# Design review: a nanobody against a CheX-like domain

The target was a chemotaxis phosphatase CheX-like domain-containing protein from Geodermatophilaceae, and the sequence used may represent one domain of it. Its site was a surface of strands rich in valine and threonine, bordered by proline-rich loops.

Target sequence: MTTAQTQAQPVSTLLDPATVQSIADEVWPSLVGDGEAFVPVPVAPPAEVVSAWVDIVGPWTGSVVLTCSPATARALTENVLMSRPPAVVDDEDVADALGELANVLGGNIKSVLPGESRLGLPRIGTAPPRGRLDDVCALVGQWRGDFLTITVQGTAPHPSGTEVPQ

Starting nanobody (VHH, 120 residues): QLQLQESGPGLVKPSETLSLTCTVSGGSTISNPYFWSWIRQPPGKGLEWIGHIFFVVDPAYNPSLKNRVTISVDTSKNQFSLKLSSVTAADTAVYYCARQDVIYPDIDSRGQGTLVTVSS

Predicted complex (target, then binder):
């Protein structure tokens, strides 16, 4: 017999933006480059975006989503891969670099959540999983003046809600 | 269904304050983690971002306007507002309010727009 699983509590009770910022403060210098930082000062969102995400499955189930413009994704990739002109960054390079960022962000966020969780494989695209609006923790900001967000969103059904199929 | 509706005076005198309100209905609340934005289109020109508010973060404004613009939220009425002070004829435009998703900004939820003319 299989019992349906529900989200015991929203991520906002488990994680706050200051903790996500602390994680980004460790990740950016390590992966993006010495002296690089995620700055929590919002800028105008771009017309087009790309996302990289990983799933977390455990007592809290959801996804960690990094979102930026395609141009910013290429610039991040150049830094993550230590690629500089005249090197040419292709779509596979972007997928690898953004996937690595999502994986490391996801692993760090998983480690501060209670209980044991599993981290899914990183994915990249324009259609990350849809999260619940009442189960979110987001860090909005910029890198080198370019729009960038880290969103932690629950994807499991809410115990008292029936809106998941919507 | 999400609906956004701009309201406010269509005519504003030079040097006065342009004031618009966006009423949000049809299921979403402003307390959600979206960008709640004001944009405008002057006659014969492209869209210009005025500013937005992300509910848990201070408002962000277009640097060319930031000394004259205020965006505020009234969550009890599910409304957010624009005030633009010291207007000139250059501020004549169609003004739109919009909701933009943090992850899916290509999901365009925008009001019908309201023309504001700055004229004596």
């Amino acid at each position: 017999m299989t019992t349906a699983q529900t989200q015991a509590q929203p991520v906002s009770t488990l994680l706050d933006p200051a903790t996500v910022q602390s994680i980004a403060d460790e990740v950016w210098p390590s992966l993006v480059g010495d002296g690089e930082a995620f700055v929590p000062v919002p800028v105008a969102p771009p017309a087009e975006v790309v996302s990289a995400w990983v799933d977390i499955v455990g007592p809290w189930t959801g996804s960690v989503v990094l979102t930026c413009s395609p141009a910013t994704a290429r610039a991040l990739t150049e830094n993550v891969l230590m690629s500089r002109p005249p090197a040419v960054v292709d779509d596979e390079d972007v997928a690898d670099a953004l996937g690595e960022l999502a994986n490391v962000l996801g692993g760090n966020i998983k480690s501060v959540l209670p209980g044991e969780s599993r981290l899914g494989l990183p994915r990249i695209g324009t259609a990350p999983p849809r999260g619940r609006l009442d189960d979110v923790c987001a860090l909005v900001g910029q890198w080198r003046g370019d729009f960038l967000t880290i969103t932690v969103q629950g994807t499991a059904p809410h115990p008292s809600g029936t809106e998941v199929p919507q | 269904q999400l609906q956004l509706q701009e309201s406010g005076p269509g005519l504003v005198k030079p040097s006065e304050t342009l004031s618009l309100t966006c009423t949000v209905s049809g299921g979403s609340t402003i307390s959600n983690p979206y960008f709640w934005s004001w944009i405008r289109q002057p006659p014969g020109k492209g869209l210009e971002w005025i500013g937005h508010i992300f509910f848990v973060v201070d408002p962000a404004y277009n640097p060319s306007l930031k000394n004259r613009v205020t965006i505020s939220v009234d969550t009890s009425k599910n409304q957010f507002s624009l005030k633009l002070s010291s207007v000139t004829a250059a501020d004549t435009a169609v003004y739109y309010c919009a909701r933009q998703d943090v992850i899916y900004p290509d999901i365009d939820s925008r009001g019908q727009g309201t023309l504001v003319t700055v004229s004596s």

Structures and effects on binding alike were computed from predicted models of the interface; none was measured. Numbering runs sequentially along each chain, not by an antibody scheme.

At the start, the binder's CDR1 lay against target L133, V136, P45, V140 and F147, and CDR2 met target P42, A138 and V140. CDR3 covered target V49, V65, T149, T151 and the loop around P128, while framework residue W49 rested on target A44. Each candidate was made from the working design, the best one so far, and compared with it. All mutations were in the binder.

## CDR3 and the CDR1 aromatics

The first candidate carried I103V/Y104S/P105G in CDR3. I103 had touched target V65, P128 and T151, and P105 target V49. Y104 had lain along target A127, P128 and R130, hydrogen-bonding to the P128 backbone. The candidate ranked worse than the start and could not be placed reliably on the target. Three smaller residues, including glycine in place of proline, may have left the loop too loose.

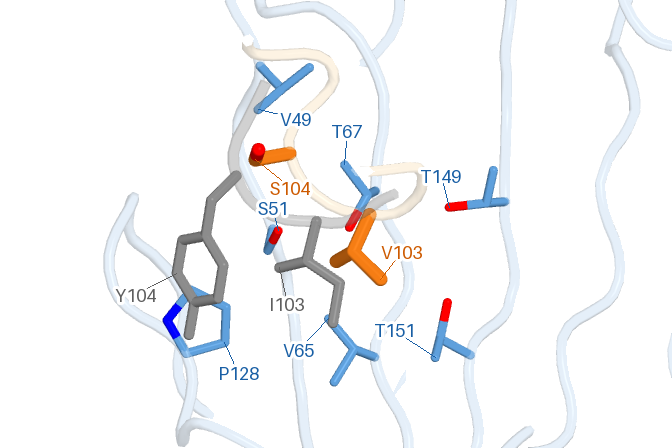
I103V and Y104S laid onto the earlier pose near target V65, P128 and T151, with old side chains gray, new ones orange and target residues blue. Each close-up shows one of several predicted models, with close polar atoms joined by dashes; the discussion ignores those that don't recur across predictions.

F35Y/V102N changed a CDR1 ring that sat against target P45, V140 and F147, and a CDR3 valine that touched target T149. It ranked worse, and the start remained the working design. No dependable pose emerged. Both mutations brought polar groups to nonpolar positions, a plausible cost that could not be assigned to either alone.

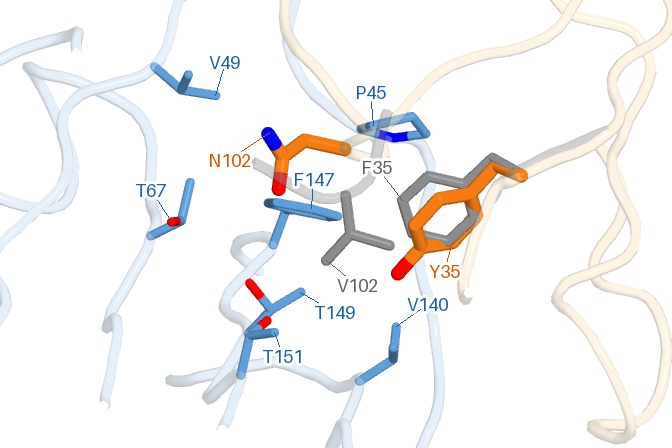
F35Y and V102N laid onto the earlier pose, near target P45, V140, F147 and T149.

Next came Y34F/I103V/P105V. Y34 had contacted target L133, I103 target V65, P128 and T151, and P105 target V49. This combination ranked better and became the working design. F34 kept target L133, while V105 reached target P45 and F147 as well as V49. V103 gave up target V65 but made a backbone hydrogen bond to target T67, and V102 traded its packing on target T149 for a backbone hydrogen bond. Target P45 now met binder W49 instead of F35. CDR3 seemed to have settled more snugly against the strands, although no single mutation could be credited.

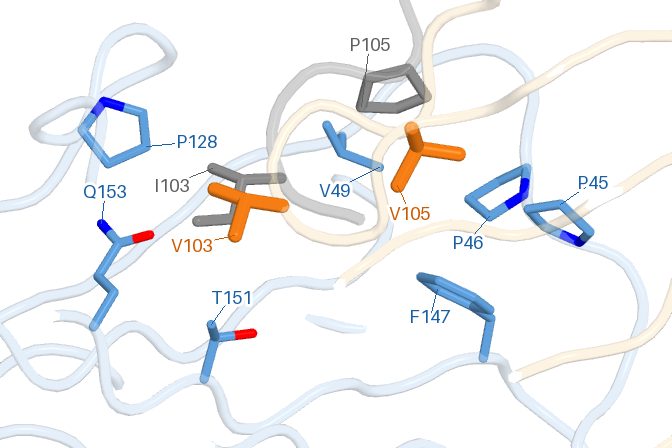
I103V and P105V with target P45, V49, P128, F147 and T151.

In F35W/V102L/Y104E, the outgoing F35 had rested on target V140 and F147, V102 had bonded through its backbone to target T149, and Y104 had engaged target P128 and R130. The ranking was far worse, with no trustworthy model of the complex. Tryptophan may have been too bulky, or glutamate unsuited to the target loop, but there were no contacts to test either idea.

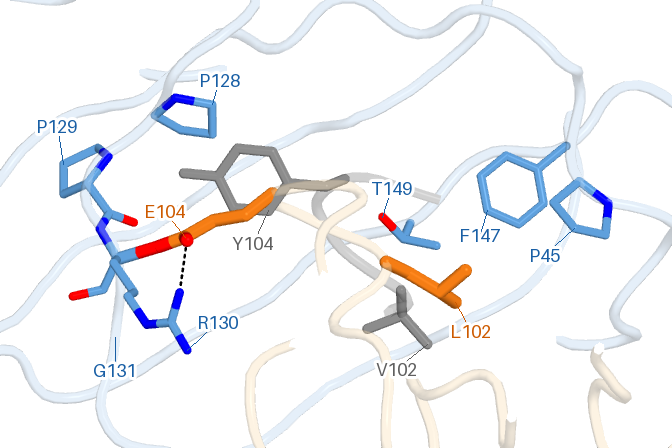
Y104E and V102L near target P128, R130, F147 and T149.

Y104D/V105F replaced the tyrosine on target P128 and R130 and the valine among target P45, V49 and F147. The pair ranked far worse, and its placement was uncertain. Phenylalanine could have overfilled the valine's space. An acid at 104 might have been expected to pair with target R130, yet neither candidate carrying one showed a net benefit.

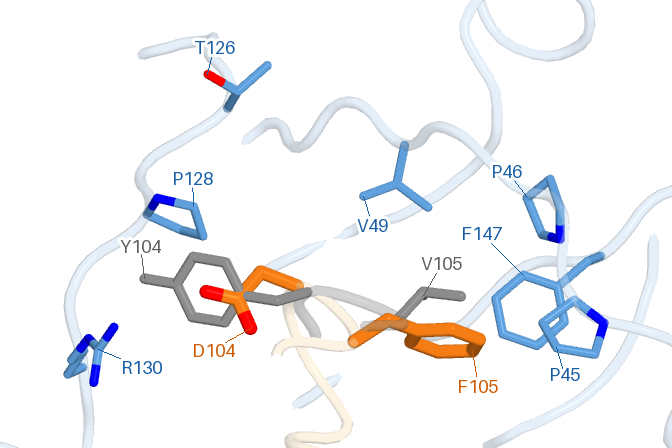
Y104D and V105F beside target P45, V49, P128, R130 and F147.

## The CDR1 and CDR2 edges

P33R altered a CDR1 proline that touched target V136. It ranked better and was carried forward. The arginine retained that contact, extended to target L133 and hydrogen-bonded to target Q153, while binder N32 gained a hydrogen bond to the backbone of target V136. The long side chain probably suited an edge offering both nonpolar surface and a polar partner, and removing proline may also have let the loop adjust.

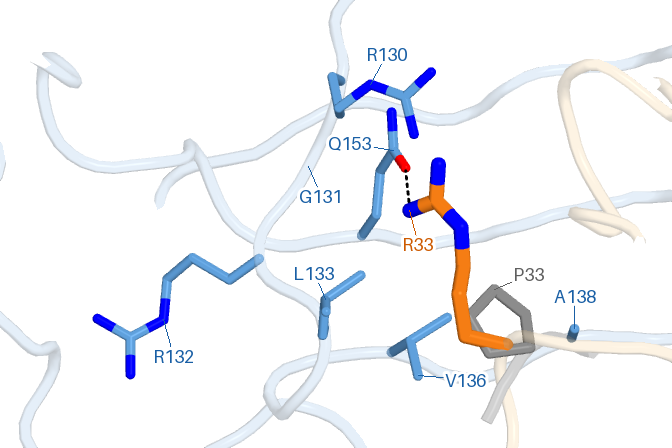
P33R with target R130, L133, V136 and Q153.

In CDR2, F55Q/D58A replaced a phenylalanine with no consistent target contact and an aspartate that only grazed target P42. The candidate ranked better, so both mutations joined the working design. Q55 brushed target P17, and A58 remained at the fringe of target P42. Such faint contacts did not explain the improvement.

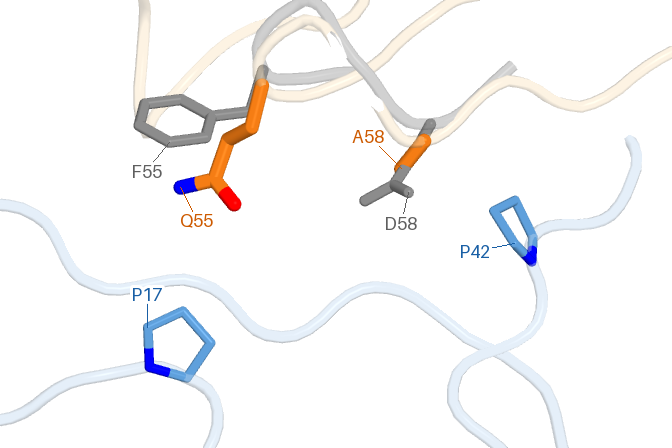
F55Q and D58A near target P17 and P42.

## The target's P128 loop and adjoining strands

Y104R exchanged the tyrosine that lay on target P128 and R130 and bonded to the P128 backbone. The ranking was essentially unchanged, and tyrosine stayed. Arginine reproduced those interactions and added target A127, while binder V103 picked up target V65. Its positive charge sat close to target R130, which may have offset the extra packing.

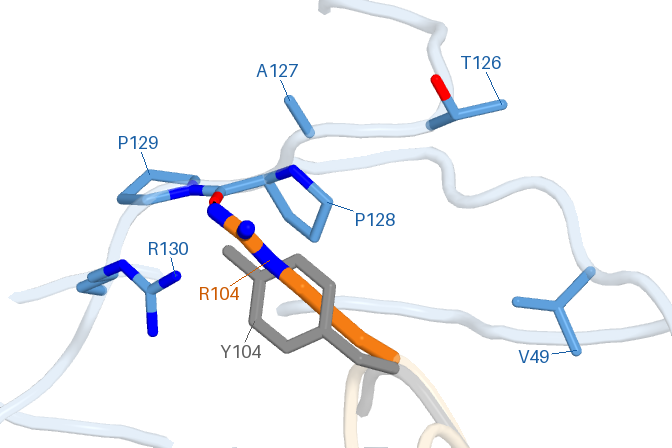
Y104R alongside target A127, P128, P129 and R130.

F54K/V105L involved the CDR2 ring on target V140 and the CDR3 valine on target P45, V49 and F147. This candidate ranked worse. K54 still reached target V140, and L105 added target P46, but V103 lost its bond to target T67 and its contact with target P128. Target R130 formed a salt bridge with binder D101 while also lying near the like charge of binder R33. Leucine may have nudged CDR3 out of position, or lysine may have covered a nonpolar patch poorly.

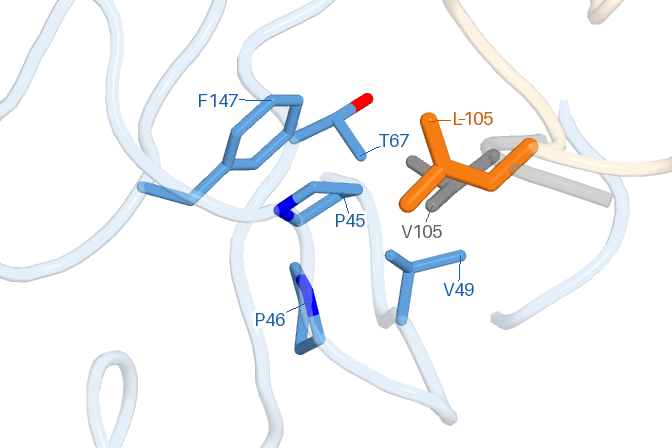
V105L among target P45, P46, V49 and F147.

F34M/A58M/V103W spanned all three CDRs. F34 had touched target L133, A58 had skimmed target P42, and V103 had met target P128 and T151 while bonding to target T67. It ranked far worse. The methionines kept the old contacts, and W103 spread over target V65, P128, P129, R130, T151 and Q153, hydrogen-bonding to T151. However, the backbone bonds to target T67 and T149 disappeared, and binder R33 came close to target R130. Broader side-chain contact apparently could not make up for a poorly seated backbone.

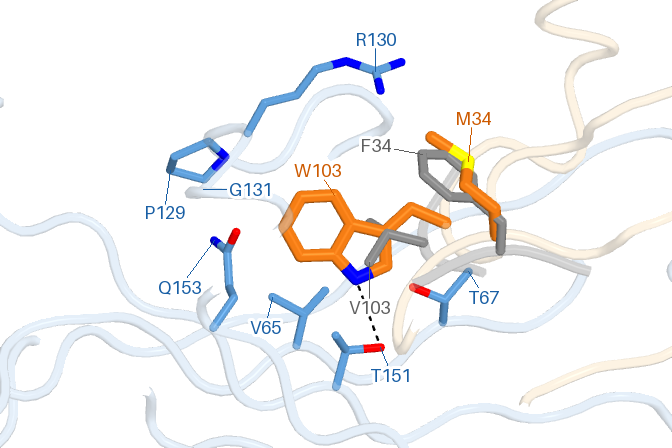
V103W and F34M with target V65, T67, R130, T151 and Q153.

V102Y alone changed the residue whose backbone bonded to target T149. The result ranked far worse than the working design. The tyrosine lay across target A138, V140, T149 and T151, but neighbouring V103 lost target P128. The large ring probably fitted against the strands only by disturbing the rest of CDR3.

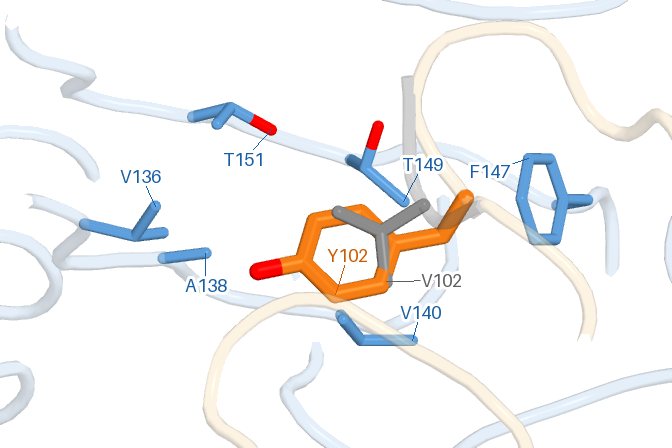
V102Y against target A138, V140, T149 and T151.

## The rim of the site

N32D replaced the CDR1 asparagine that touched target V136 and hydrogen-bonded to its backbone. It ranked about the same and was not adopted. Aspartate preserved the packing without the bond, suggesting that this bond contributed little to predicted binding.

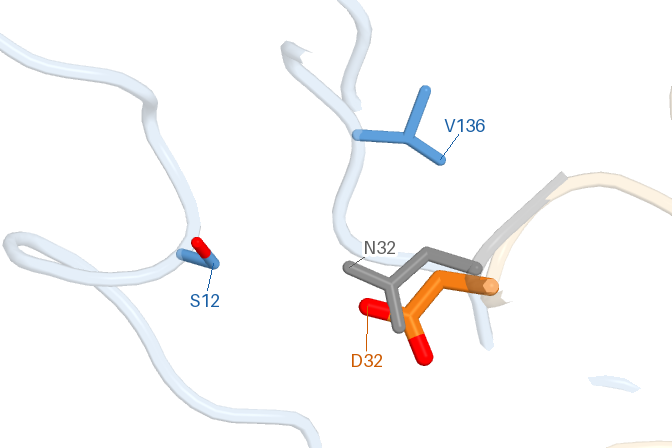
N32D near target S12 and V136.

N32S/Y104T shortened both that asparagine at target V136 and the tyrosine on target P128 and R130. The candidate ranked roughly level with the working design, which was retained. S32 made only glancing contact with target V136 and A138, as did T104 with target V49 and P128. The tyrosine's ring and hydrogen bond thus looked dispensable. Earlier setbacks involving 104 more likely arose from the particular replacements or their companion mutations.

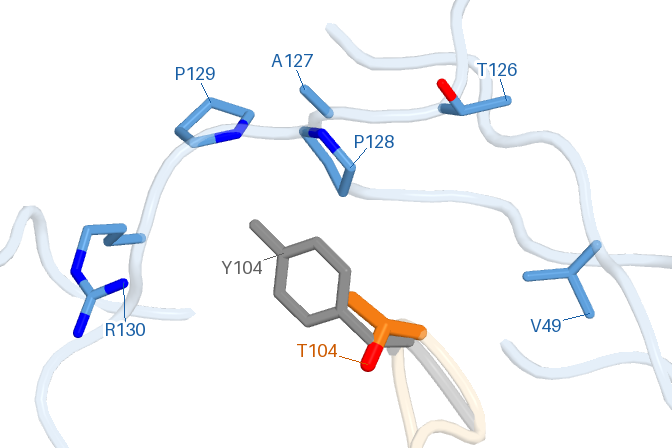
Y104T with target V49, P128 and R130.

A60V enlarged a CDR2 alanine lying against target P42 and V43. A worse ranking followed, although valine kept both contacts and added target A44, and binder V102 gained target V140. The contacts offered no clear cause; a branched side chain may have been awkward so close to the target loop.

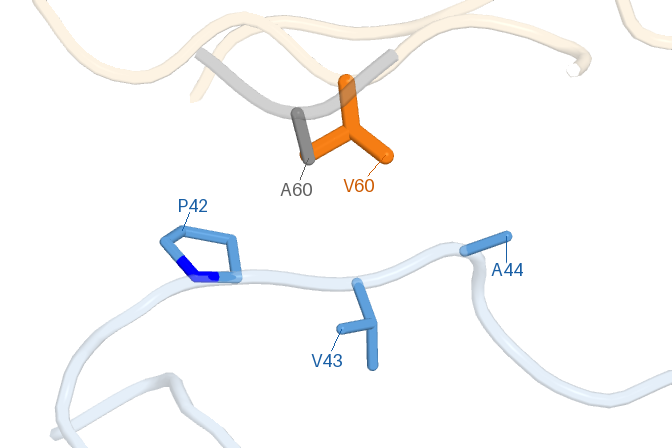
A60V beside target P42, V43 and A44.

## The strand face around target F147, T149 and T151

P59I/V102L/V103T changed a proline at the margin of target P42 and the valines whose backbones bonded to target T149 and T67. V103 had also touched target P128 and T151. The ranking hardly moved, and the mutations were left out. I59 stayed peripheral, and both backbone bonds survived. L102 contacted target A138, T149 and T151, T103 kept target P128 and hydrogen-bonded to target T151, and binder D101 formed a salt bridge with target R130. Threonine's valine-like shape probably preserved the fit. Leucine's acceptance here also made it a less likely cause of the F35W/V102L/Y104E result.

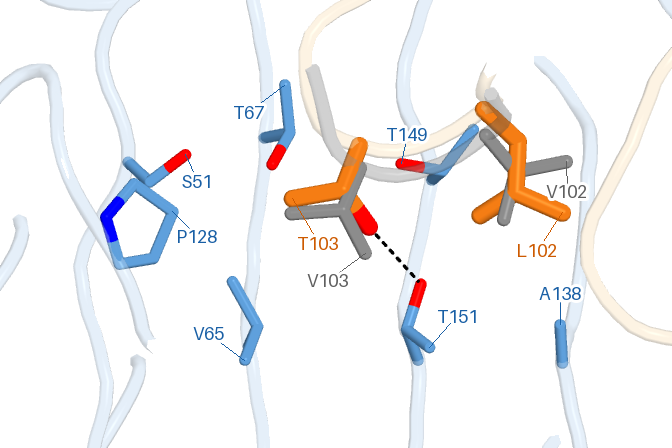
V102L and V103T with target T67, P128, A138, T149 and T151.

F35N put a small amide in place of the ring on target V140 and F147. On its own, this mutation ranked far worse. N35 scarcely reached target V140 and lost target F147. Binder A58 and V102 gained packing on target P42 and V140, respectively, and binder R33 approached the like-charged target R130. The likeliest cost was the loss of hydrophobic cover over the strands.

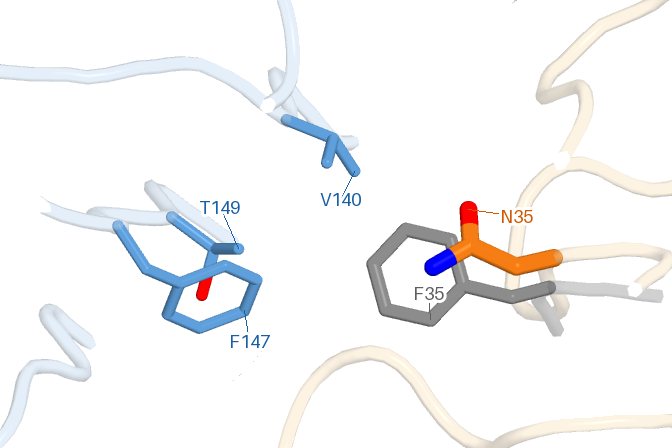
F35N near target V140, F147 and T149.

V102Q/V103N/V105M replaced the CDR3 valines. V102 had bonded to target T149, V103 had engaged target T67, P128 and T151, and V105 had sat among target P45, V49 and F147. The candidate ranked far worse and yielded no credible bound arrangement. Amides against the strands and a longer side chain at 105 could each have spoiled the fit, but their effects were not separated.

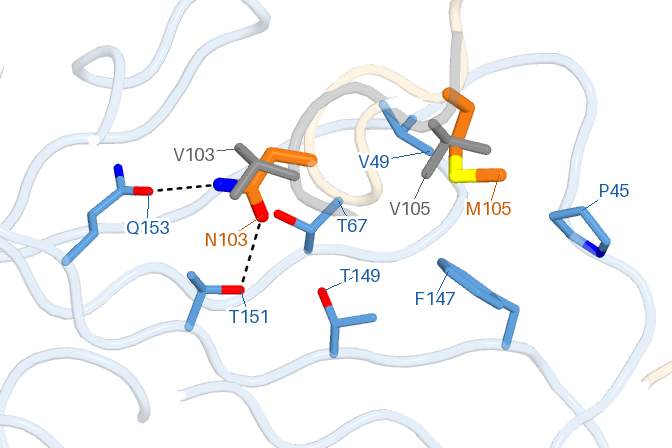
V103N and V105M with target P45, V49, T67, F147 and T151.

## The interface as a whole

The best design overall carried P33R/Y34F/F55Q/D58A/I103V/P105V. It ranked far better than the start, and its interface was predicted with confidence. In that model, binder R33 also hydrogen-bonded to the backbone of target R130, and binder H52 joined W49 against target P45.

Final sequence: QLQLQESGPGLVKPSETLSLTCTVSGGSTISNRFFWSWIRQPPGKGLEWIGHIFQVVAPAYNPSLKNRVTISVDTSKNQFSLKLSSVTAADTAVYYCARQDVVYVDIDSRGQGTLVTVSS

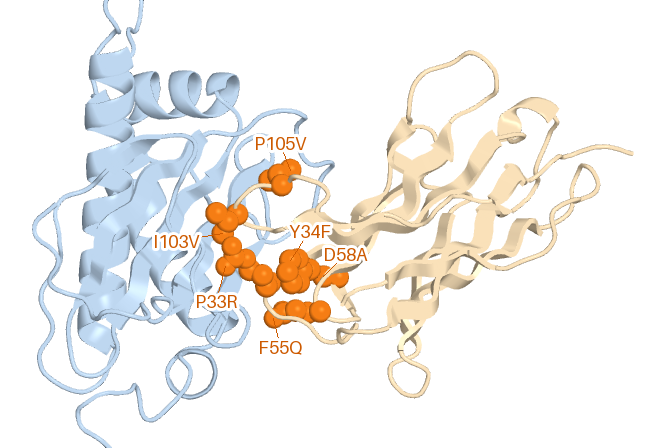
The whole final complex, with the target pale blue, the binder pale orange and side chains that differ from the start as orange spheres.

The predictions favored a binder with F35 covering target V140 and F147, and with the backbone at 102 and 103 bonded to target T149 and T67. Compact side chains suited that CDR3 arrangement: valines at 102 and 103, with leucine and threonine tolerated together, and valine at 105 against target P45, V49 and F147. Around this core, the models favored arginine at 33, reaching target Q153, and a small alanine at 60, while phenylalanines at 34 and 54 covered target L133 and V140. Binder positions 32 and 104 accepted some variation without gain.

The clearest things to avoid were a small polar residue at 35, a large aromatic at 102 and added bulk at 60. On the weaker evidence of combined mutations, the predictions also disfavored larger rings at 35, lysine at 54, amides at 102 or 103, tryptophan at 103, acids at 104, and glycine or larger side chains in place of valine at 105. Extra contacts did not improve predicted binding when CDR3 lost its backbone bonds or its packing on target P128.